Design review of a minibinder against an HPt domain-containing protein

The target is an HPt domain-containing protein from Alphaproteobacteria, possibly a single domain of it, with this sequence: MVVEVITLVQSESVRLDPDRLGGLYRQLGDAGAEDVVCRAIEELAVRLTNCERLWRARDWTALRKCARSLIAISEQIGMVALARVARQVTDAIDNGDYVATSAVLYRLIRVGEKSLTEVWDQQDLSI

Its site is helical. The nonpolar Ala45, Val46, Leu48, Leu116 and Trp120 lie among charged residues, including Glu42, Arg53, Arg56, Glu113, Asp121 and Asp124.

The starting binder is a helical protein of 73 residues: MSDEEKARAIVRIFRKAYKMMKSGKSLEEVIEFIAENLKKLGSLSDFDLEAIVQGLRVVFDREELEIVDELLQ

Predicted structure:
Amino acid sequence: MVVEVITLVQSESVRLDPDRLGGLYRQLGDAGAEDVVCRAIEELAVRLTNCERLWRARDWTALRKCARSLIAISEQIGMVALARVARQVTDAIDNGDYVATSAVLYRLIRVGEKSLTEVWDQQDLSI
Amino acid sequence: MSDEEKARAIVRIFRKAYKMMKSGKSLEEVIEFIAENLKKLGSLSDFDLEAIVQGLRVVFDREELEIVDELLQ
């Protein structure tokens, strides 16, 4: 079990940063911003799958790169909590603490998956 | 289709499945939609299967996943 870290993570918000999103909508218009968010979410989901795979393979260098890409994608669309947890993964790897890396990766996956549904909920379920 | 292109297509399938669940479609209807669209992708790599597992975890809660597991058999 991911120990006491789970208790702390449960208090975290996966809210999107309204200032970042508002800026994106202002710059690109509704359709343009939604397209950027939609493509970023697809890429984010693929990177989450890859992070889990690379962690199982113990490919720490590739995992670090994958987590860095998640930071960039998350910041682009205002996913503050996901960006912070992804940064913690890179920090744990840089410290050579692979027990901590595993614990933070589990949190990354949970926060990332919740962030996906948070964005899909906000996109006015147009089909 | 490359692994990344197919994985992105898988994400789109599950986004639509999520929207179907939110609109009140039955579990059977949503699972049938997922299965039919995954068939259209052809062969699935191990990475694709992991992306599908992620999609299932995102769209369905624990009780729903037990039913989904039975229906996908």

It meets the target with helices 1 and 3. Below, edited residues are the binder's and the partners they touch are the target's. Each candidate is compared with the parent, the best design so far. All structures and changes in binding are computed, not measured.

The first candidate is Arg15Gly/Arg57Asn. Arg15 on helix 1 rests against Trp120, and Arg57 on helix 3 forms salt bridges with Glu52 and Glu113. Should these edits be made, recognition of the target is predicted to deteriorate sharply. Gly15 only grazes Trp120 and Asn57 has no lasting partner, so lost packing and charge pairing probably share the blame.

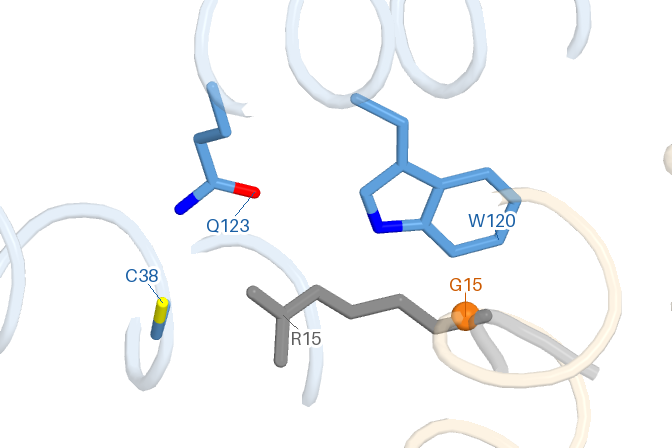
Arg15Gly near target Trp120 and Gln123, with the old side chain in gray, the new in orange and target residues in blue. Throughout, dashed lines are the polar contacts of just the one model drawn; the text follows the consensus of the predictions, so the two can differ.

Glu50Asp/Gly55Met alters helix 3, where Glu50 lies against Arg53 and pairs with Arg56, and Gly55 has no steady contact. Its predicted binding is judged better, and it becomes the parent. Asp50 pairs with both arginines, while Met55 brushes Ala45, Leu116 and Trp120. Either a better-placed acid or the added nonpolar surface could be responsible.

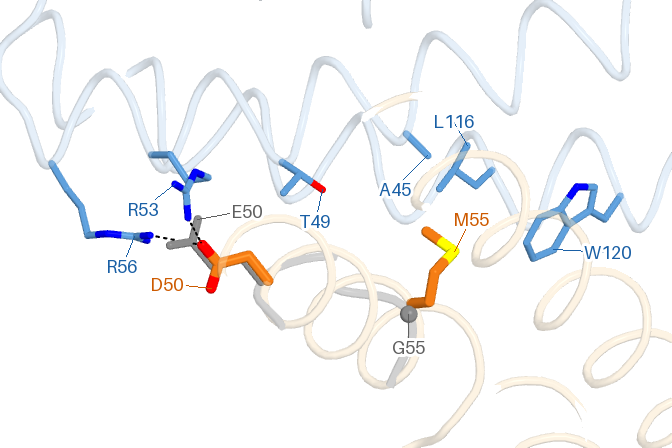
Glu50Asp/Gly55Met with target Ala45, Arg53, Arg56, Leu116 and Trp120.

Ala51Ile/Gln54Ile replaces an alanine that just reaches Thr49 and a glutamine that hydrogen-bonds to it while touching Leu48 and Glu113. Under this variant, the modelled interaction is essentially unaffected, and the parent stays. Both isoleucines meet Thr49 and Ile54 keeps Leu48, but the hydrogen bond goes, so gains and losses may cancel.

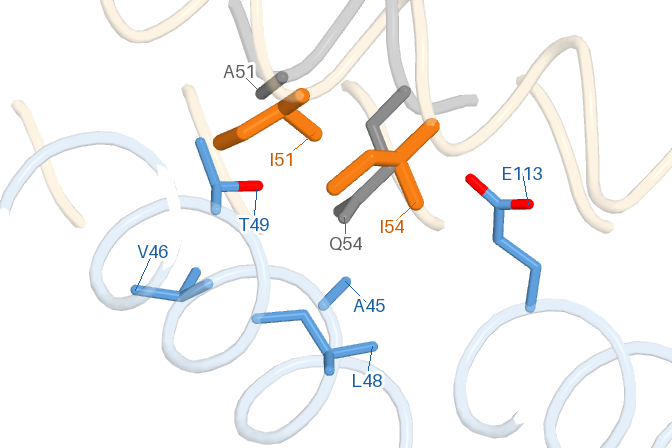
Ala51Ile/Gln54Ile with target Leu48, Thr49 and Glu113.

Tyr18Gln/Phe47Ile changes two aromatic residues. Tyr18 on helix 1 contacts Thr117 and Trp120 and hydrogen-bonds to Asp121, while Phe47 on helix 3 covers Val46, Thr49, Asn50 and Arg53. The predicted outcome is a steep decline. The binder cannot be placed reliably, so its new contacts are unknown, though the smaller side chains may not replace the rings' broad packing.

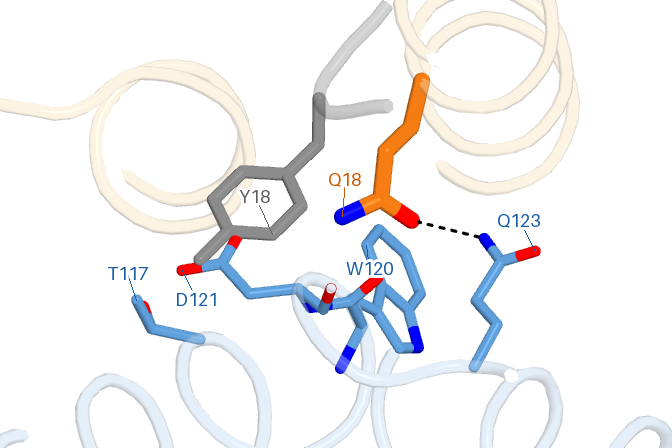
Tyr18Gln with target Thr117, Trp120 and Asp121.

In Glu4Pro/Ala7Ile/Met55Arg, the outgoing Glu4 touches Val46 and pairs with Arg47, Ala7 grazes Val46, and Met55 skims Ala45, Leu116 and Trp120. The combination greatly weakens predicted affinity, leaving no dependable pose. Proline may disturb helix 1, and arginine would bring charge into nonpolar surroundings.

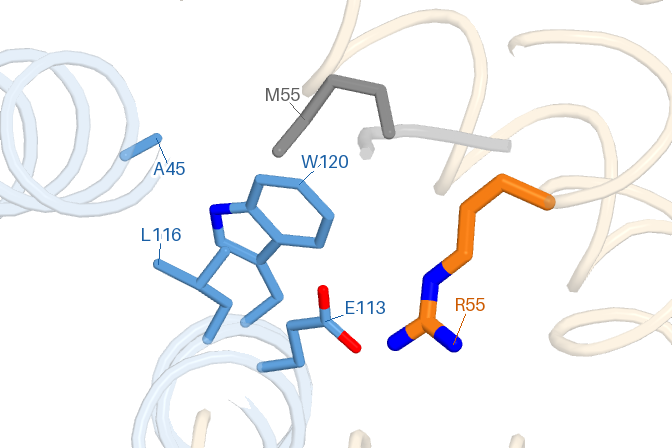
Met55Arg, overlaid on the parent's pose, with target Ala45, Leu116 and Trp120.

Glu4Gly/Phe47Leu revisits the acid paired with Arg47 and the ring lying across Val46, Thr49, Asn50 and Arg53. Given these edits, binding is expected to be much diminished. Gly4 holds nothing, Leu47 only brushes Glu42 and Val46, and the binder shifts, moving its Arg8 from target Glu42 to Asp35. The ring may help fix the binder's position, although glycine could also loosen helix 1.

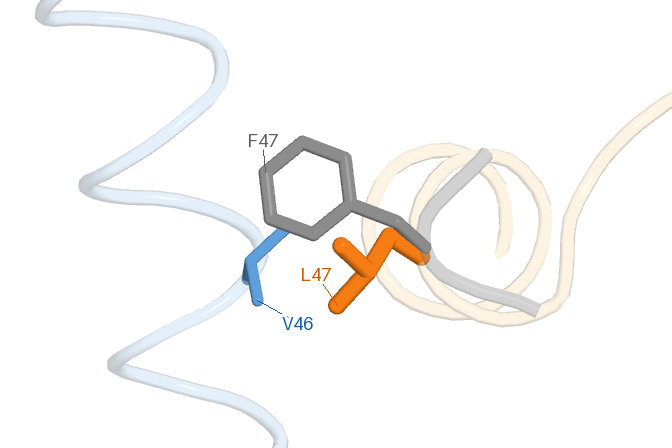
Phe47Leu beside target Val46, with the parent overlaid on the new pose.

Arg12Leu/Tyr18Glu/Arg57Ala replaces the arginine paired with Glu42, the tyrosine bonded to Asp121, and the arginine paired with Glu52 and Glu113. With these edits, predicted recognition deteriorates severely, and no trustworthy complex emerges. Removing positive charges and adding a negative one plausibly suits these acidic partners poorly.

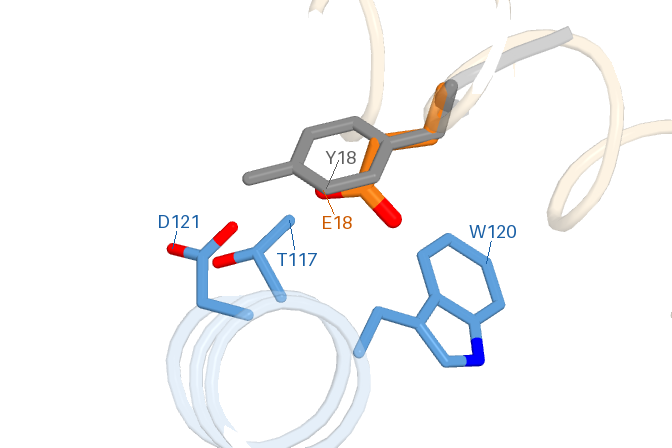
Tyr18Glu, overlaid on the parent's pose, with target Thr117, Trp120 and Asp121.

Arg8Gln/Arg12Pro/Lys19Arg lies wholly in helix 1. Both arginines contact Glu42, and Lys19 reaches Asp124 and the backbone of Trp120. Its computed binding is judged far worse than the parent's, and its placement is uncertain. A mid-helix proline, which breaks backbone hydrogen bonding, is one suspect, and losing the salt bridge to Glu42 is another.

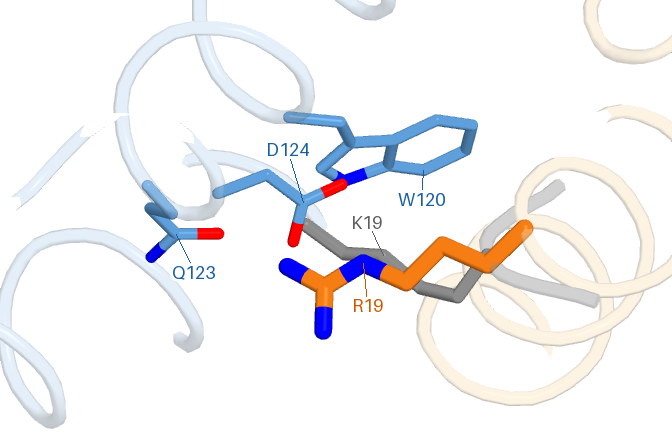
Lys19Arg, overlaid on the parent's pose, with target Trp120, Gln123 and Asp124.

Asp46Glu/Asp50Leu edits helix 3, where Asp46 grazes Arg53 and Asp50 pairs with Arg53 and Arg56. The predicted interaction is about the same, and neither edit is kept. Glu46 finds no steady partner, while Leu50 leans on Thr49 and Arg53. Nonpolar packing may therefore compensate for the lost salt bridges.

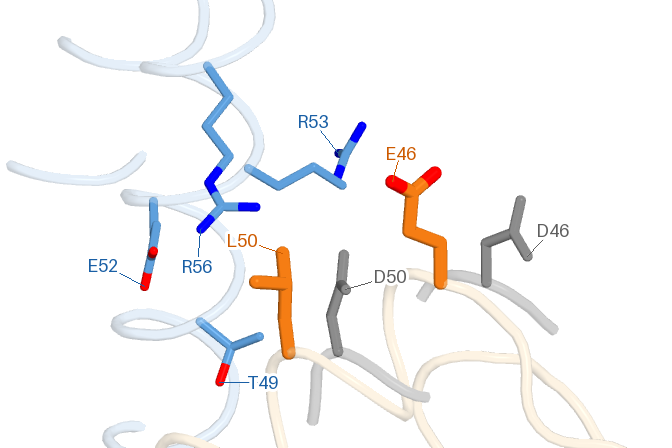
Asp46Glu/Asp50Leu with target Thr49, Arg53 and Arg56.

Next comes Arg8Asp/Tyr18Arg/Gln54Tyr. Arg8 touches Glu42, Tyr18 touches Thr117, Trp120 and Asp121, and Gln54 meets Leu48, Thr49 and Glu113. The outcome is a decline in predicted binding. Arg18 pairs with Asp121 and Tyr54 bonds to the backbone of Ile109 and Glu113, but Asp8 sits near Glu42, where repulsion may outweigh those gains.

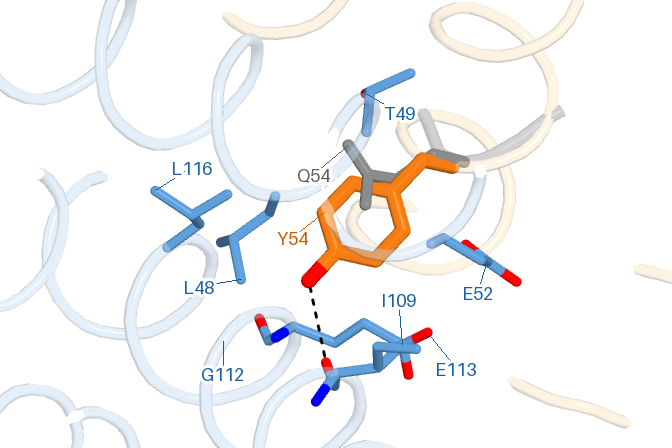
Gln54Tyr with target Leu48, Ile109 and Glu113.

Arg8Gly/Arg12Gln/Lys22Ile exchanges the arginines at Glu42 and the lysine paired with Asp121. This strongly weakens expected affinity, and no bound arrangement is convincing. Helix 1 probably relies on positive charge facing these acids, though glycine could also destabilize it.

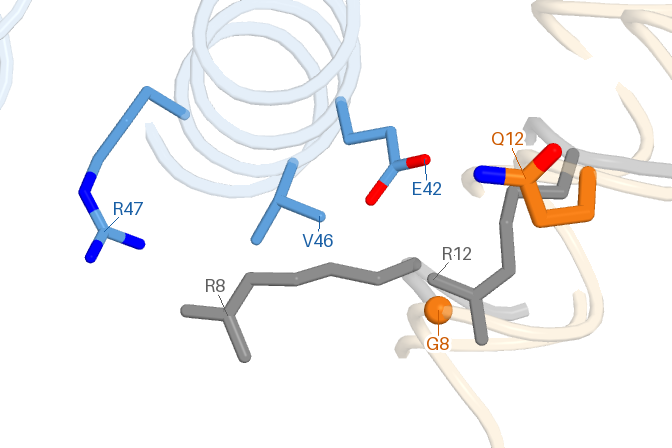
Arg8Gly/Arg12Gln, overlaid on the parent's pose, with target Glu42, Val46 and Arg47.

In Arg8Ile/Arg15Tyr/Val59Met, the outgoing Arg8 contacts Glu42, Arg15 lies on Trp120 and bonds to Gln123, and Val59 on helix 3 skims Trp120. Given these edits, much poorer binding is expected. Without a reliable pose the contacts cannot explain why, but positive charge has again been taken from helix 1.

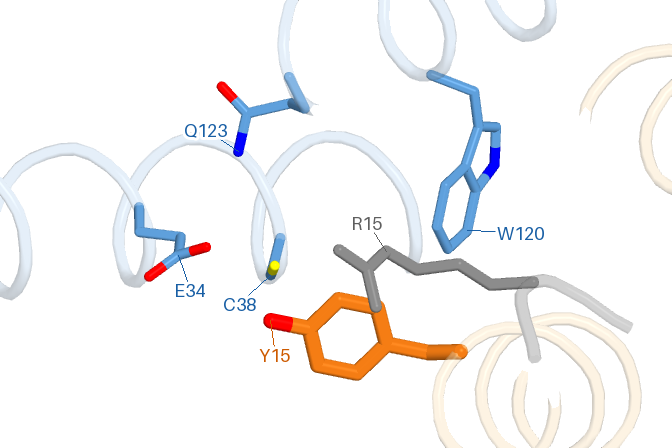
Arg15Tyr with target Trp120 and Gln123.

Tyr18His/Ala51Leu changes the ring against Thr117, Trp120 and Asp121 and the alanine near Thr49. Should both edits be made, recognition is predicted to improve, and this candidate becomes the parent. His18 keeps the packing against Trp120 and hydrogen-bonds to Asp124 as well as Asp121. Leu51 reaches Ala45, Val46 and Thr49. A polar ring among acids and a fuller nonpolar contact could each contribute.

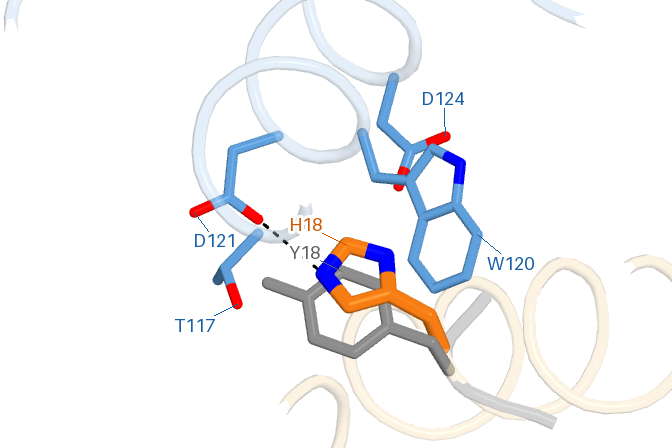
Tyr18His with target Trp120, Asp121 and Asp124.

Val11Arg/Arg15Ile/Asp50Tyr spans both contact helices. Val11 sits against Glu42, Ala45 and Trp120, Arg15 engages Trp120, Gln123 and Asp124, and Asp50 pairs with Arg53 and Arg56. Its modelled binding is judged far worse, with no credible placement. Arginine may be too large for the valine's space, and the other edits remove salt-bridge partners.

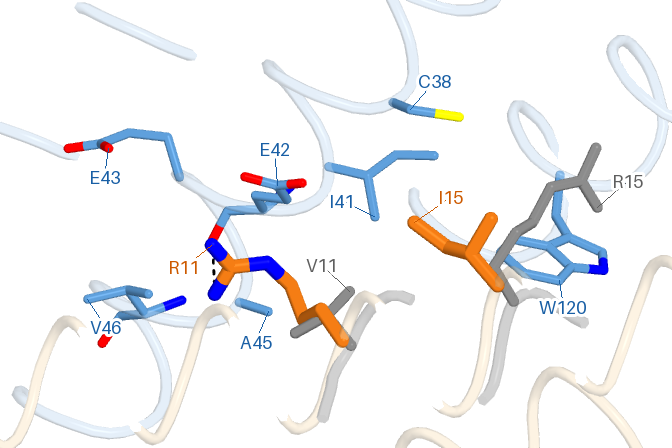
Val11Arg/Arg15Ile with target Glu42, Ala45 and Trp120.

For Asp46Ser/Gln54Leu/Arg62Glu, the parent's Asp46 bonds through its backbone to Arg53, Gln54 bonds to Thr49 and touches Leu48 and Glu113, and Arg62 on helix 4 has no steady partner. Under this variant, the predicted interaction is favoured, and all three edits are carried forward. Ser46 adds a side-chain hydrogen bond to Arg53, Leu54 nestles against Ala45, Leu48 and Glu113, and Glu62 stays unengaged. The helix 3 edits seem the likelier causes, though neither is isolated.

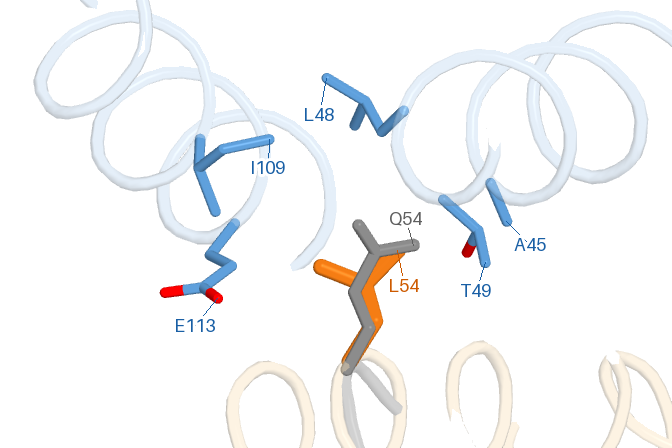
Gln54Leu with target Ala45, Leu48 and Glu113.

Ala35Lys/Glu70Arg changes residues on helices 2 and 4 that make no sustained target contact. The outcome is no appreciable change in predicted binding, and the parent stays. The new residues are equally unengaged, suggesting that positive charge adds little away from the interface.

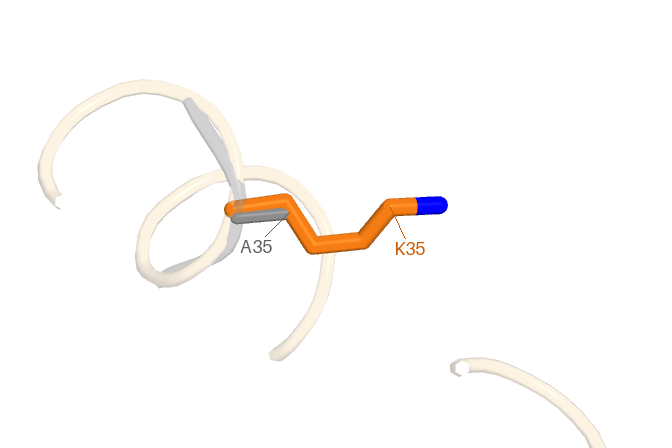
Ala35Lys, with no target residue near enough to draw.

Leu49Ile/Ile52Val alters helix 3 residues without steady target partners. It leaves computed affinity roughly as it is and is not adopted. Neither replacement engages the target, and such conservative swaps probably preserve the fold.

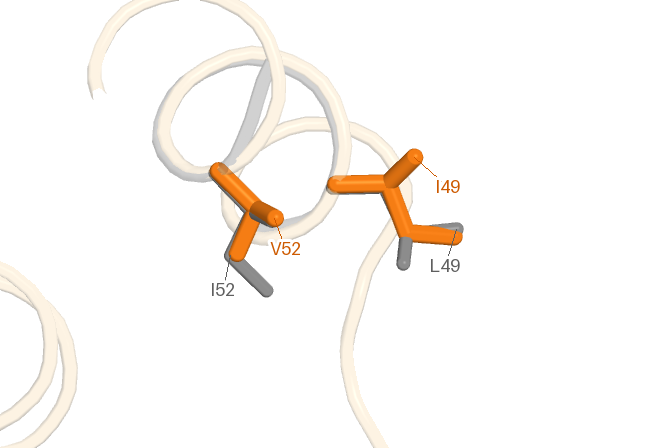
Leu49Ile/Ile52Val, with no target residue close enough to show.

The best design overall carries Tyr18His/Asp46Ser/Glu50Asp/Ala51Leu/Gln54Leu/Gly55Met/Arg62Glu. Its interface is confidently modelled, and it is predicted to bind far better than the start. Its sequence is: MSDEEKARAIVRIFRKAHKMMKSGKSLEEVIEFIAENLKKLGSLSSFDLDLIVLMLRVVFDEEELEIVDELLQ

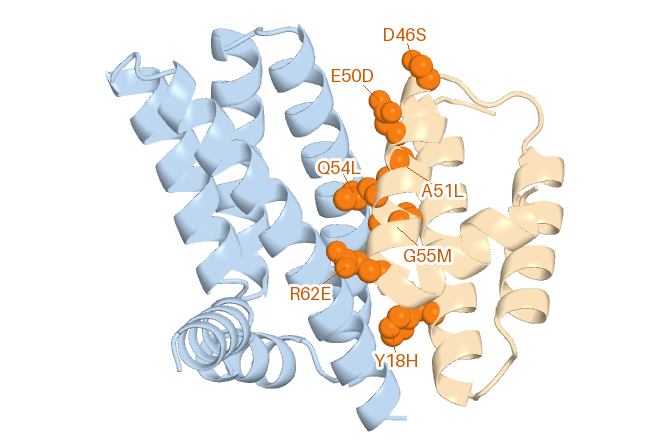
The final complex, with the target pale blue, the binder pale orange and side chains that differ from the start as orange spheres.

On binder helix 1, the predictions favour positive side chains facing the target's acids: Arg8 and Arg12 at Glu42, Arg15 at Asp124, and Lys22 at Asp121. They also favour a compact Val11 and a hydrogen-bonding ring at position 18, which join Arg15 around target Trp120.

On binder helix 3, they favour aromatic Phe47 over target Val46, Thr49 and Arg53, leucines at 51 and 54 near target Ala45, and Val58 against target Leu116 and Trp120. The binder's small polar Ser46 and acidic Asp50 suit target Arg53, although leucine at 50 appears tolerated, and its Arg57 pairs with target Glu113.

The predictions argue against stripping the interface arginines, facing acid with acid, shrinking Phe47, putting arginine at 11 or 55, or introducing proline or glycine into helix 1. Every candidate combines edits, so each preference for a single position remains an inference.